A nanobody against a bacterial TNase-like protein

An arginine on one of the target's helices marked this site, offering both a positive charge and a long stem for other side chains to lie against. The target was a bacterial TNase-like domain-containing protein, and the binder was a nanobody. All structures and binding outcomes were computed, not measured.

Target sequence: MYEYRATVDRIVDGDTVDFIVQLGFNISIKIRTRLAGVDTPERGHPDWGSATTLCRELLVEKALANDRNDMSVIIRTSKTGKYGRWIVHIDGVTDKLAERWPYKK

Starting binder: EVQLVESGGGLVQAGGSLRLSCAASGSVTNIIEQRWYRQAPGKQRELVASIDDGDSTKYVDSVKGRFTISRDNAENTLYLQMNSLKPEDTAVYYCWDLIRQGGERNYWGQGTQVTVSS

Predicted complex (target, then binder):
Amino acid sequence: MYEYRATVDRIVDGDTVDFIVQLGFNISIKIRTRLAGVDTPERGHPDWGSATTLCRELLVEKALANDRNDMSVIIRTSKTGKYGRWIVHIDGVTDKLAERWPYKK
Amino acid sequence: EVQLVESGGGLVQAGGSLRLSCAASGSVTNIIEQRWYRQAPGKQRELVASIDDGDSTKYVDSVKGRFTISRDNAENTLYLQMNSLKPEDTAVYYCWDLIRQGGERNYWGQGTQVTVSS
Repeated sequence: MYEYRATVDRIVDGDTVDFIVQLGFNISIKIRTRLAGVDTPERGHPDWGSATTLCRELLVEKALANDRNDMSVIIRTSKTGKYGRWIVHIDGVTDKLAERWPYKK
Repeated sequence: EVQLVESGGGLVQAGGSLRLSCAASGSVTNIIEQRWYRQAPGKQRELVASIDDGDSTKYVDSVKGRFTISRDNAENTLYLQMNSLKPEDTAVYYCWDLIRQGGERNYWGQGTQVTVSS
């Protein structure tokens, strides 16, 4: 499992976030990620908005814990297999989201 | 870049009112959310109020019914109307903008002092 500094590009919903991942040497990539252990309601569900809002609030709080203006956090990444979406873990974010919206599989 | 400048702070007696302004300048586009924070001496900075790009607002319980967050998008200015002020509201007030600029970026103002005397 690799650890990277990443900047939030867009919060798609409560368990899906687009990141700009810093690879070093002024190289970055954009990836769409799934938050580890989290399965928030889909768009159209009455709780979709509140789950997305909680995700944003947690990411903002995590990013504000450092003195950067770029919404940066430390992500730990893995891949889930064929067609693999990158799975990311973020201390203080993914754990708290999973308390409310756990992935049940 | 974006620069945020707060104004409207000052000394006011308990029960009084103040209106804080936060003017944004620079490359201000695609604001996702705007917030007011405050920090009293010896305390952690706390969220006071927020407004998102759909005009949904939120407030900390201690200011509900007394403070109103609003904005003027044509002037790129965020406001905090503070009524029925209490000594407990004494703090430096900061505006904070979350903006999409190739990624999500956040910006802080320098802060404005609000002092509420009894």

Numbering runs sequentially along each chain, with no antibody scheme. The arginine was the target's R56, and the binder's CDR3 met it twice: L98 rested against it and E104 formed a salt bridge. E104 also lay against the target's strand residue V8, the two backbones sharing a hydrogen bond. The binder's R100 bonded to the target's D9 backbone while lying against the like-charged R10. The binder's K58, in CDR2, paired with the target's E57, and its W96 and framework W108 covered the target's V60 and L64, respectively. Each trial changed the template, meaning the best design so far.

Trial 1 made W96Y and L98E, which together were flagged as probably far looser than the template. These CDR3 residues had covered the target's V60 and R56, and the variant had no reliable placement. A smaller ring and a new charge may both have spoiled nonpolar packing, but their effects could not be separated.

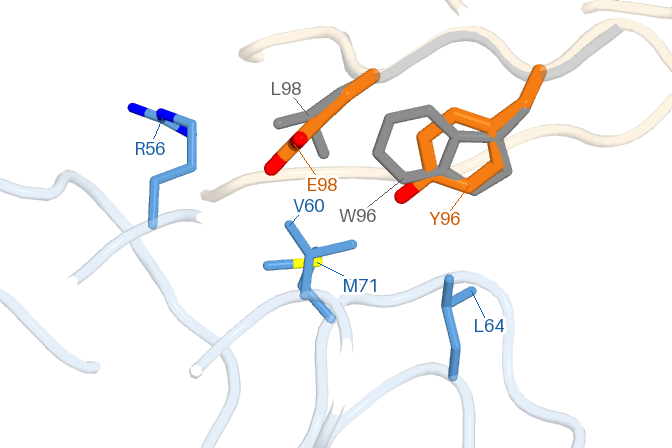
L98E and W96Y laid onto the earlier pose near the target's R56, V60, L64 and M71, with old side chains gray, new ones orange and target residues blue. Throughout, dashed lines are the polar contacts of just the one model drawn; the text goes by what most predictions agree on, which may be fewer bonds.

In trial 2, with G54N, predicted binding appeared unaffected. Neither residue at this CDR2 position made lasting contact. Elsewhere, the binder's N106 gained a hydrogen bond to the target's D70 backbone, while R100 lost its bond to the target's D9. The template stayed.

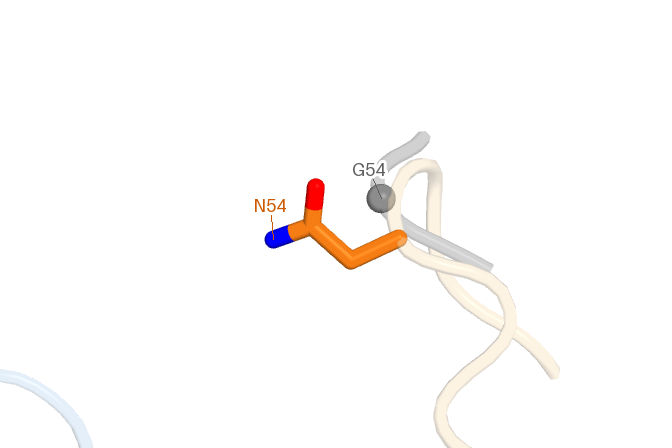
G54N, with no target residue close enough to draw.

Trial 3 put L98E and G103A in the binder and greatly weakened predicted binding. L98 had leaned on the target's R56, while G103, also in CDR3, had only grazed the target's V8 and D9. No convincing complex emerged. Glutamate might seem a natural partner for arginine, but leucine's nonpolar contact may have mattered more, unless the alanine was responsible.

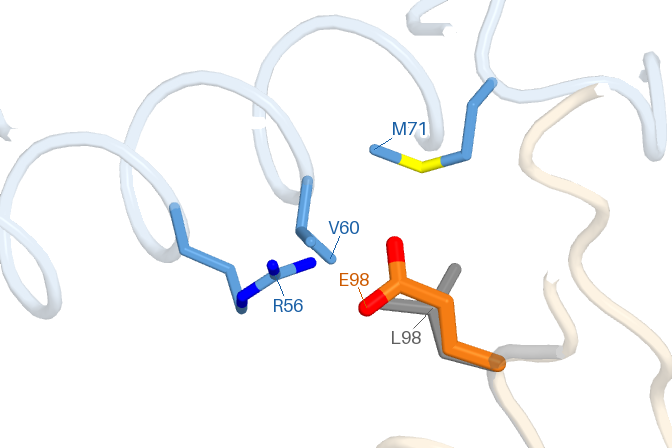
L98E laid onto the earlier pose near the target's R56, V60 and M71.

The D53E, R100N and E104L variant of trial 4 gained predicted affinity. L104 kept the backbone bond to the target's V8 and lay against V8, I11 and M71, hydrophobic partners that plausibly suited leucine. The salt bridge from 104 to the target's R56 disappeared, but the binder's E33, in CDR1, supplied another. N100 lost the arginine's contacts, and CDR2 position 53 had no steady partner before or after. No change could take sole credit, and all three entered the template.

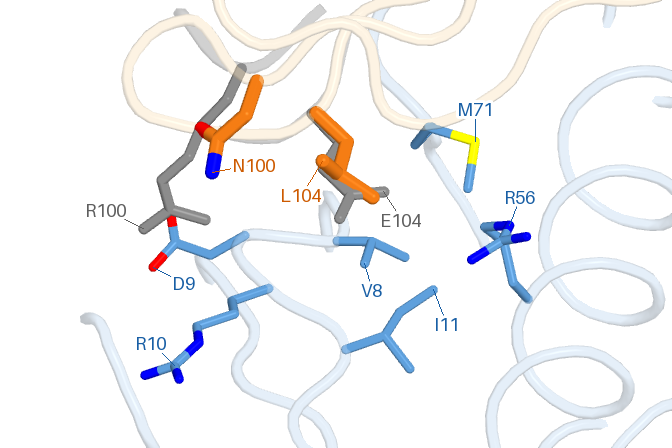
E104L and R100N with the target's V8, D9, R10, I11, R56 and M71.

The binder with R35Y, in trial 5, was a much weaker predicted hit than the template. R35, in CDR1, had only brushed the target's E57 and V60, yet the variant found no dependable pose. Such light contacts did not explain the loss.

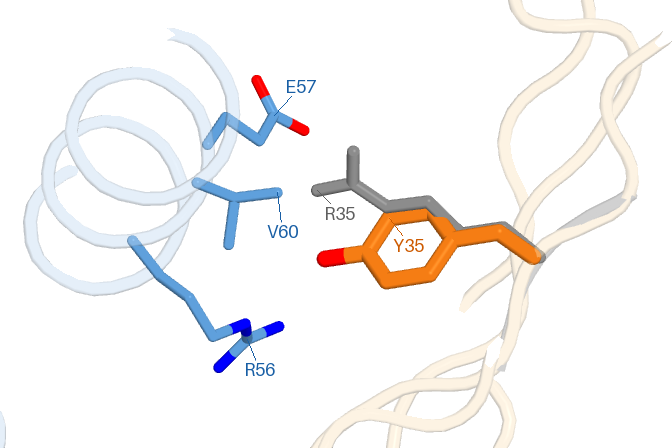
R35Y laid onto the earlier pose near the target's R56, E57 and V60.

Trial 6 combined D52E and L98P and was flagged as probably much looser. D52, in CDR2, had been just within reach of the target's R56, and L98 had lain against the target's R56 and M71. The variant could not be placed with confidence. Proline removes a backbone hydrogen-bond donor and may have distorted CDR3, though D52E could also have contributed.

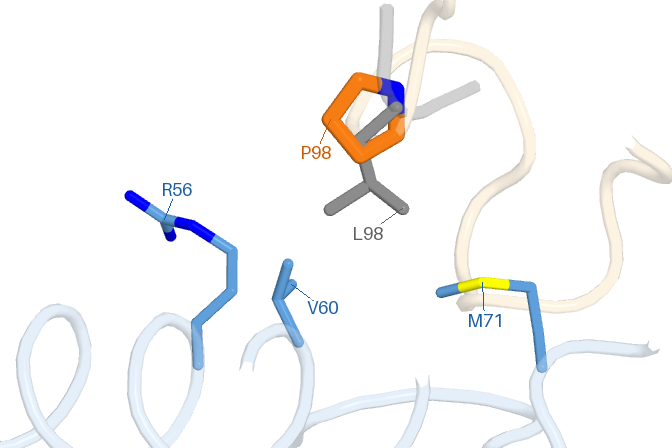
L98P near the target's R56, V60 and M71.

With E33R, R35Y and K58T in trial 7, predicted binding appeared sharply diminished, and no trustworthy pose remained. The changes removed the binder's salt-bridge partners for the target's R56 and E57, and risked repulsion between R33 and R56. However, R35Y had caused a large drop alone, so the cost of the others was unknown.

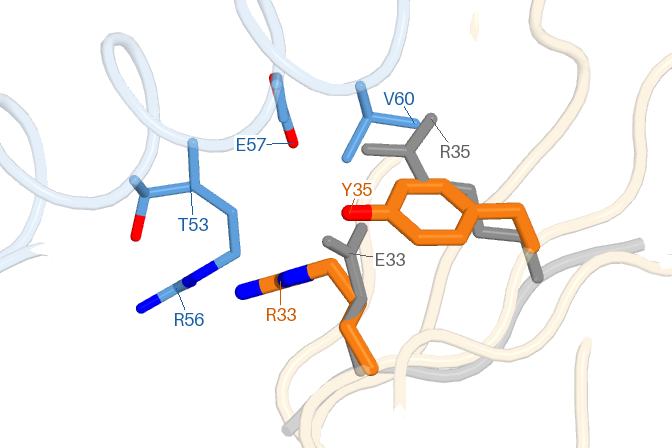
E33R and R35Y near the target's T53, R56, E57 and V60.

Trial 8 introduced E33F, G102S and G103A, which greatly weakened predicted binding. F33 lay against the target's E57 instead of pairing with R56, a role the binder's E53 took up. The two CDR3 replacements lost the glycines' faint contacts with the target's V8, D9 and I20. Either the altered charge pairing or a stiffer loop could have been responsible.

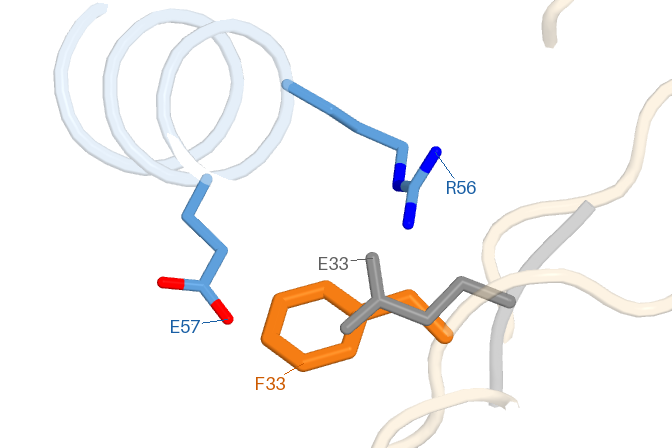
E33F with the target's R56 and E57.

The L104V, R105S and N106H variant of trial 9 roughly kept its predicted affinity. V104 retained the target's V8 and M71 and added a backbone bond to M71, but no longer reached I11. S105 made only glancing contact with the target's D70, where arginine had rested, and H106 preserved most of asparagine's contacts with the target's R68 and N69. This stretch of CDR3 seemed tolerant, though gains and losses may have cancelled. The template was retained.

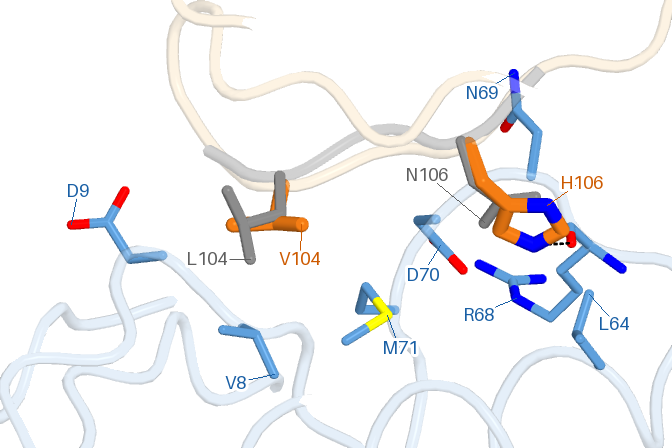
L104V and N106H with the target's V8, D9, L64, R68, N69, D70 and M71.

The binder with R35L, in trial 10, was a far weaker predicted hit and had no reliable placement. Leucine might have suited the target's nearby V60, but like tyrosine it removed a positive charge near the target's E57. That charge, or a role in supporting the binder's own loops, may have mattered.

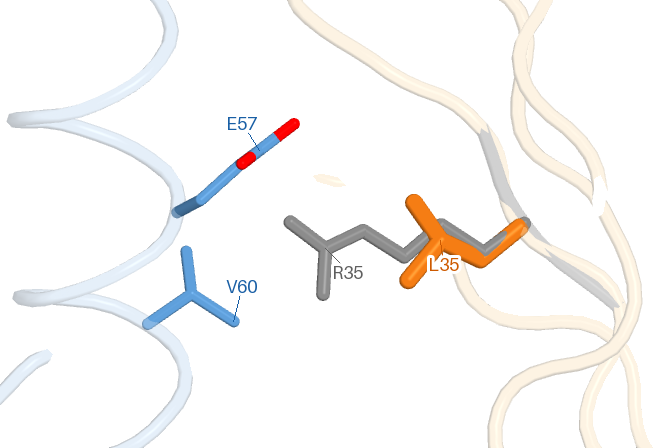
R35L laid onto the earlier pose near the target's E57 and V60.

Trial 11 paired R35I with Y107T and was flagged as probably far looser. Y107, in CDR3, had only skimmed the target's N69, and again no convincing complex formed. The result fitted a need for arginine at 35, although Y107T prevented a clean test.

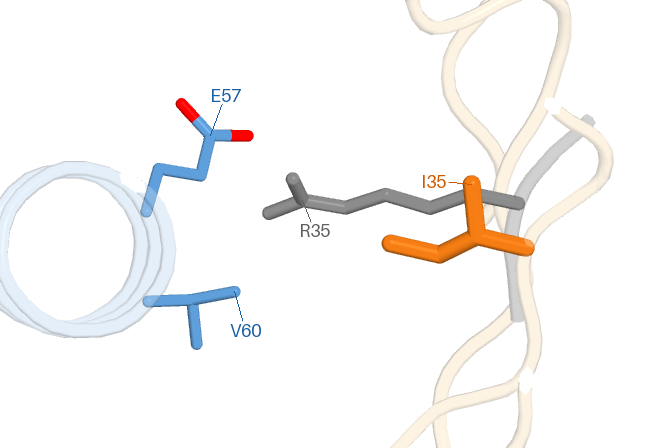
R35I near the target's E57 and V60.

With K58S and L98F in trial 12, predicted binding appeared greatly diminished, leaving the pose uncertain. Serine could not replace lysine's salt bridge to the target's E57, and phenylalanine may have been too bulky where leucine had met the target's R56 and M71. Either could have explained the loss.

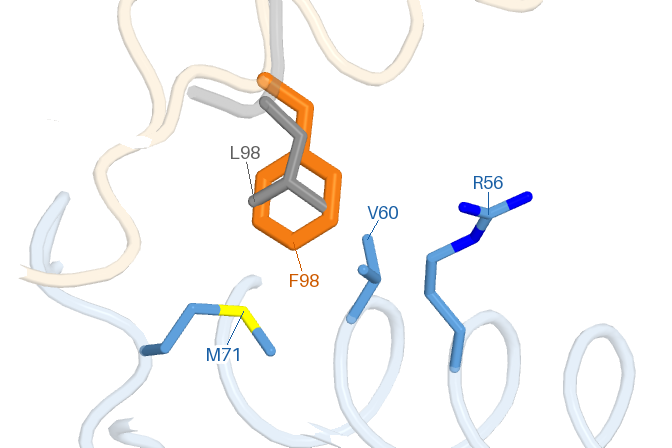
L98F near the target's R56, V60 and M71.

Trial 13 put N100R in the binder and strengthened predicted binding. Asparagine had made no lasting contact, whereas the restored arginine bonded to the target's D9 backbone and formed a salt bridge with its side chain. Length and positive charge apparently suited this spot, suggesting that trial 4 had improved despite R100N. This became the template.

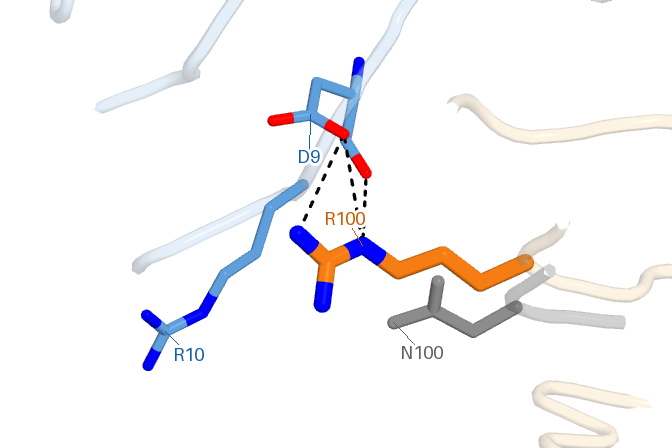
N100R with the target's D9 and R10.

The E33D, K58N and R100K variant of trial 14 lost predicted affinity. K100 kept both interactions with the target's D9. The shorter D33, however, hardly reached the target's R56, N58 lost the bridge to the target's E57, and L98 slipped off R56. The missing salt bridges seemed the likelier cause.

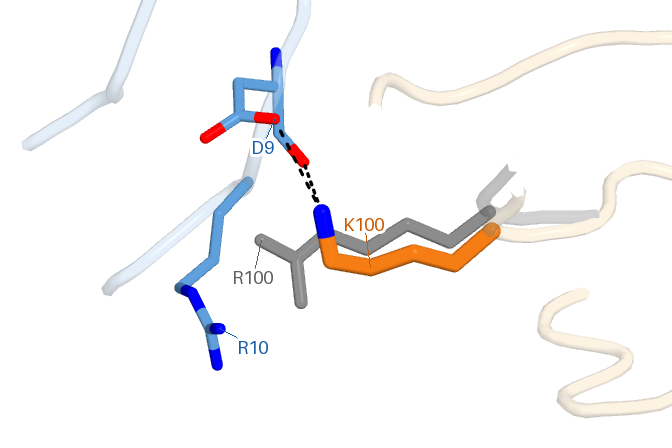
R100K with the target's D9 and R10.

The binder with G103D and L104K, in trial 15, was a weaker predicted hit. D103 made no steady contact, and K104 lost leucine's backbone bond to the target's V8 and its packing on V8 and M71. The pose shifted, with the binder's R35 replacing K58 as partner to the target's E57. Charges here probably fitted poorly beside the hydrophobic patch and the target's acidic D9.

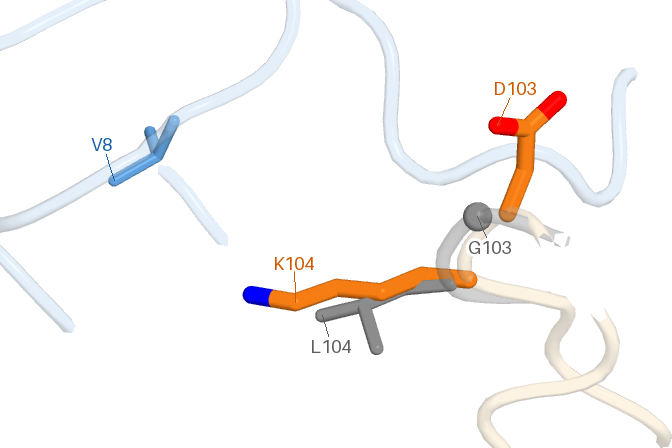
L104K and G103D near the target's V8, with the old binder laid onto the new pose.

Trial 16 made G103W, flagged as probably looser than the template. Tryptophan lay against the target's T7, D9 and I20, far more contact than glycine had made, while the binder's R105 lost a hydrogen bond to the target's N69. The extra contact did not pay, perhaps because the loop needed glycine's backbone freedom.

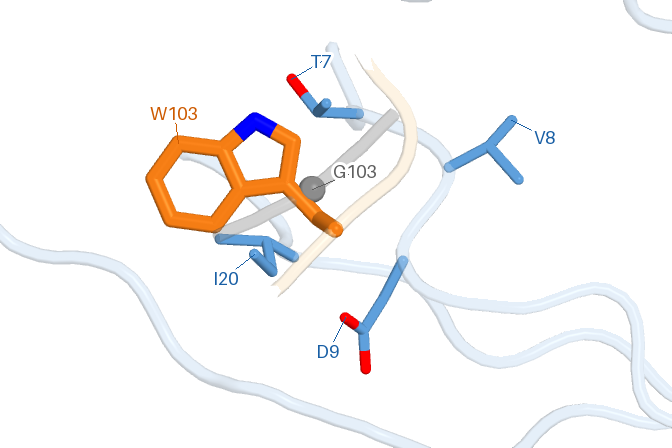
G103W with the target's T7, V8, D9 and I20.

With T29S and L104W in trial 17, predicted binding appeared greatly enhanced. W104 kept the backbone bond to the target's V8 and spread across V8, I11, R56, L59, V60 and M71, spanning strand, helix and loop. The binder's W96 and N106 also settled against M71, although L98 left R56 and bonds to the target's N69 were lost. Position 29, in CDR1, had no steady contact either way, so the broad indole ring was the likely, though not isolated, cause. Both changes entered the template.

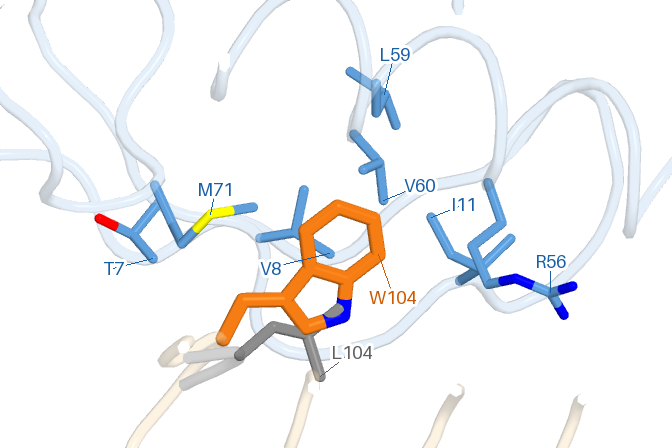
L104W with the target's T7, V8, I11, R56, L59, V60 and M71.

Trial 18 put W96V and W104Y in the binder and greatly weakened predicted binding. V96 lost tryptophan's contacts with the target's V60, L64 and M71. Y104 held the target's V8, R56 and V60 but missed I11, L59 and M71. Both smaller side chains probably left hydrophobic surface uncovered, despite new packing from the binder's I32, Y37 and W108.

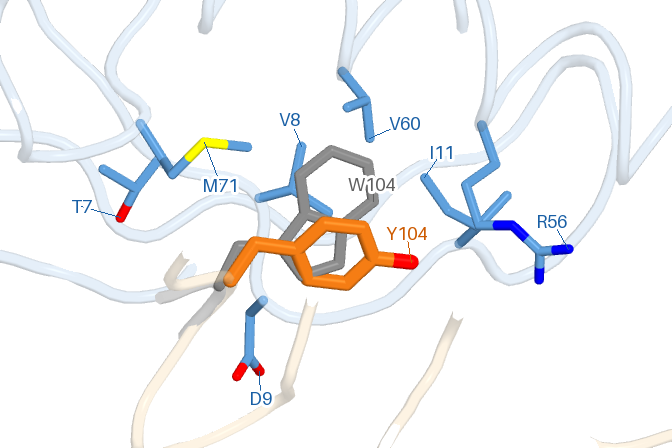
W104Y with the target's T7, V8, D9, I11, R56, V60 and M71.

The best design was that of trial 17, with a confidently modelled interface and far better predicted binding than the start. It carried T29S, D53E and E104W, with R100 restored.

Final binder: EVQLVESGGGLVQAGGSLRLSCAASGSVSNIIEQRWYRQAPGKQRELVASIDEGDSTKYVDSVKGRFTISRDNAENTLYLQMNSLKPEDTAVYYCWDLIRQGGWRNYWGQGTQVTVSS

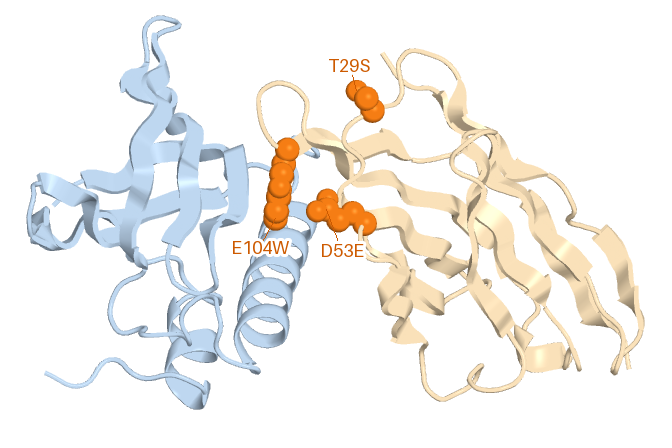
The whole final complex, target pale blue and binder pale orange, with side chains that differ from the start as orange spheres.

The predictions favored covering this target's hydrophobic patch and pairing the charges around it. Tryptophan at binder position 104 covered the most, while bonding through its backbone to the target's V8. W96 covered the target's V60, L64 and M71, with L98 alongside on M71. Around them, the models favored a long positive side chain at 100 for the target's D9, the acids E33 and D52 for R56, and K58 for E57.

They disfavored replacing the binder's R35 or putting bulk at G103, even though both hardly touched the target. Variants that shrank W96, replaced L98, E33 or K58, or put lysine at 104 also had weaker predicted binding, but those changes always came with others, so each warning is less certain.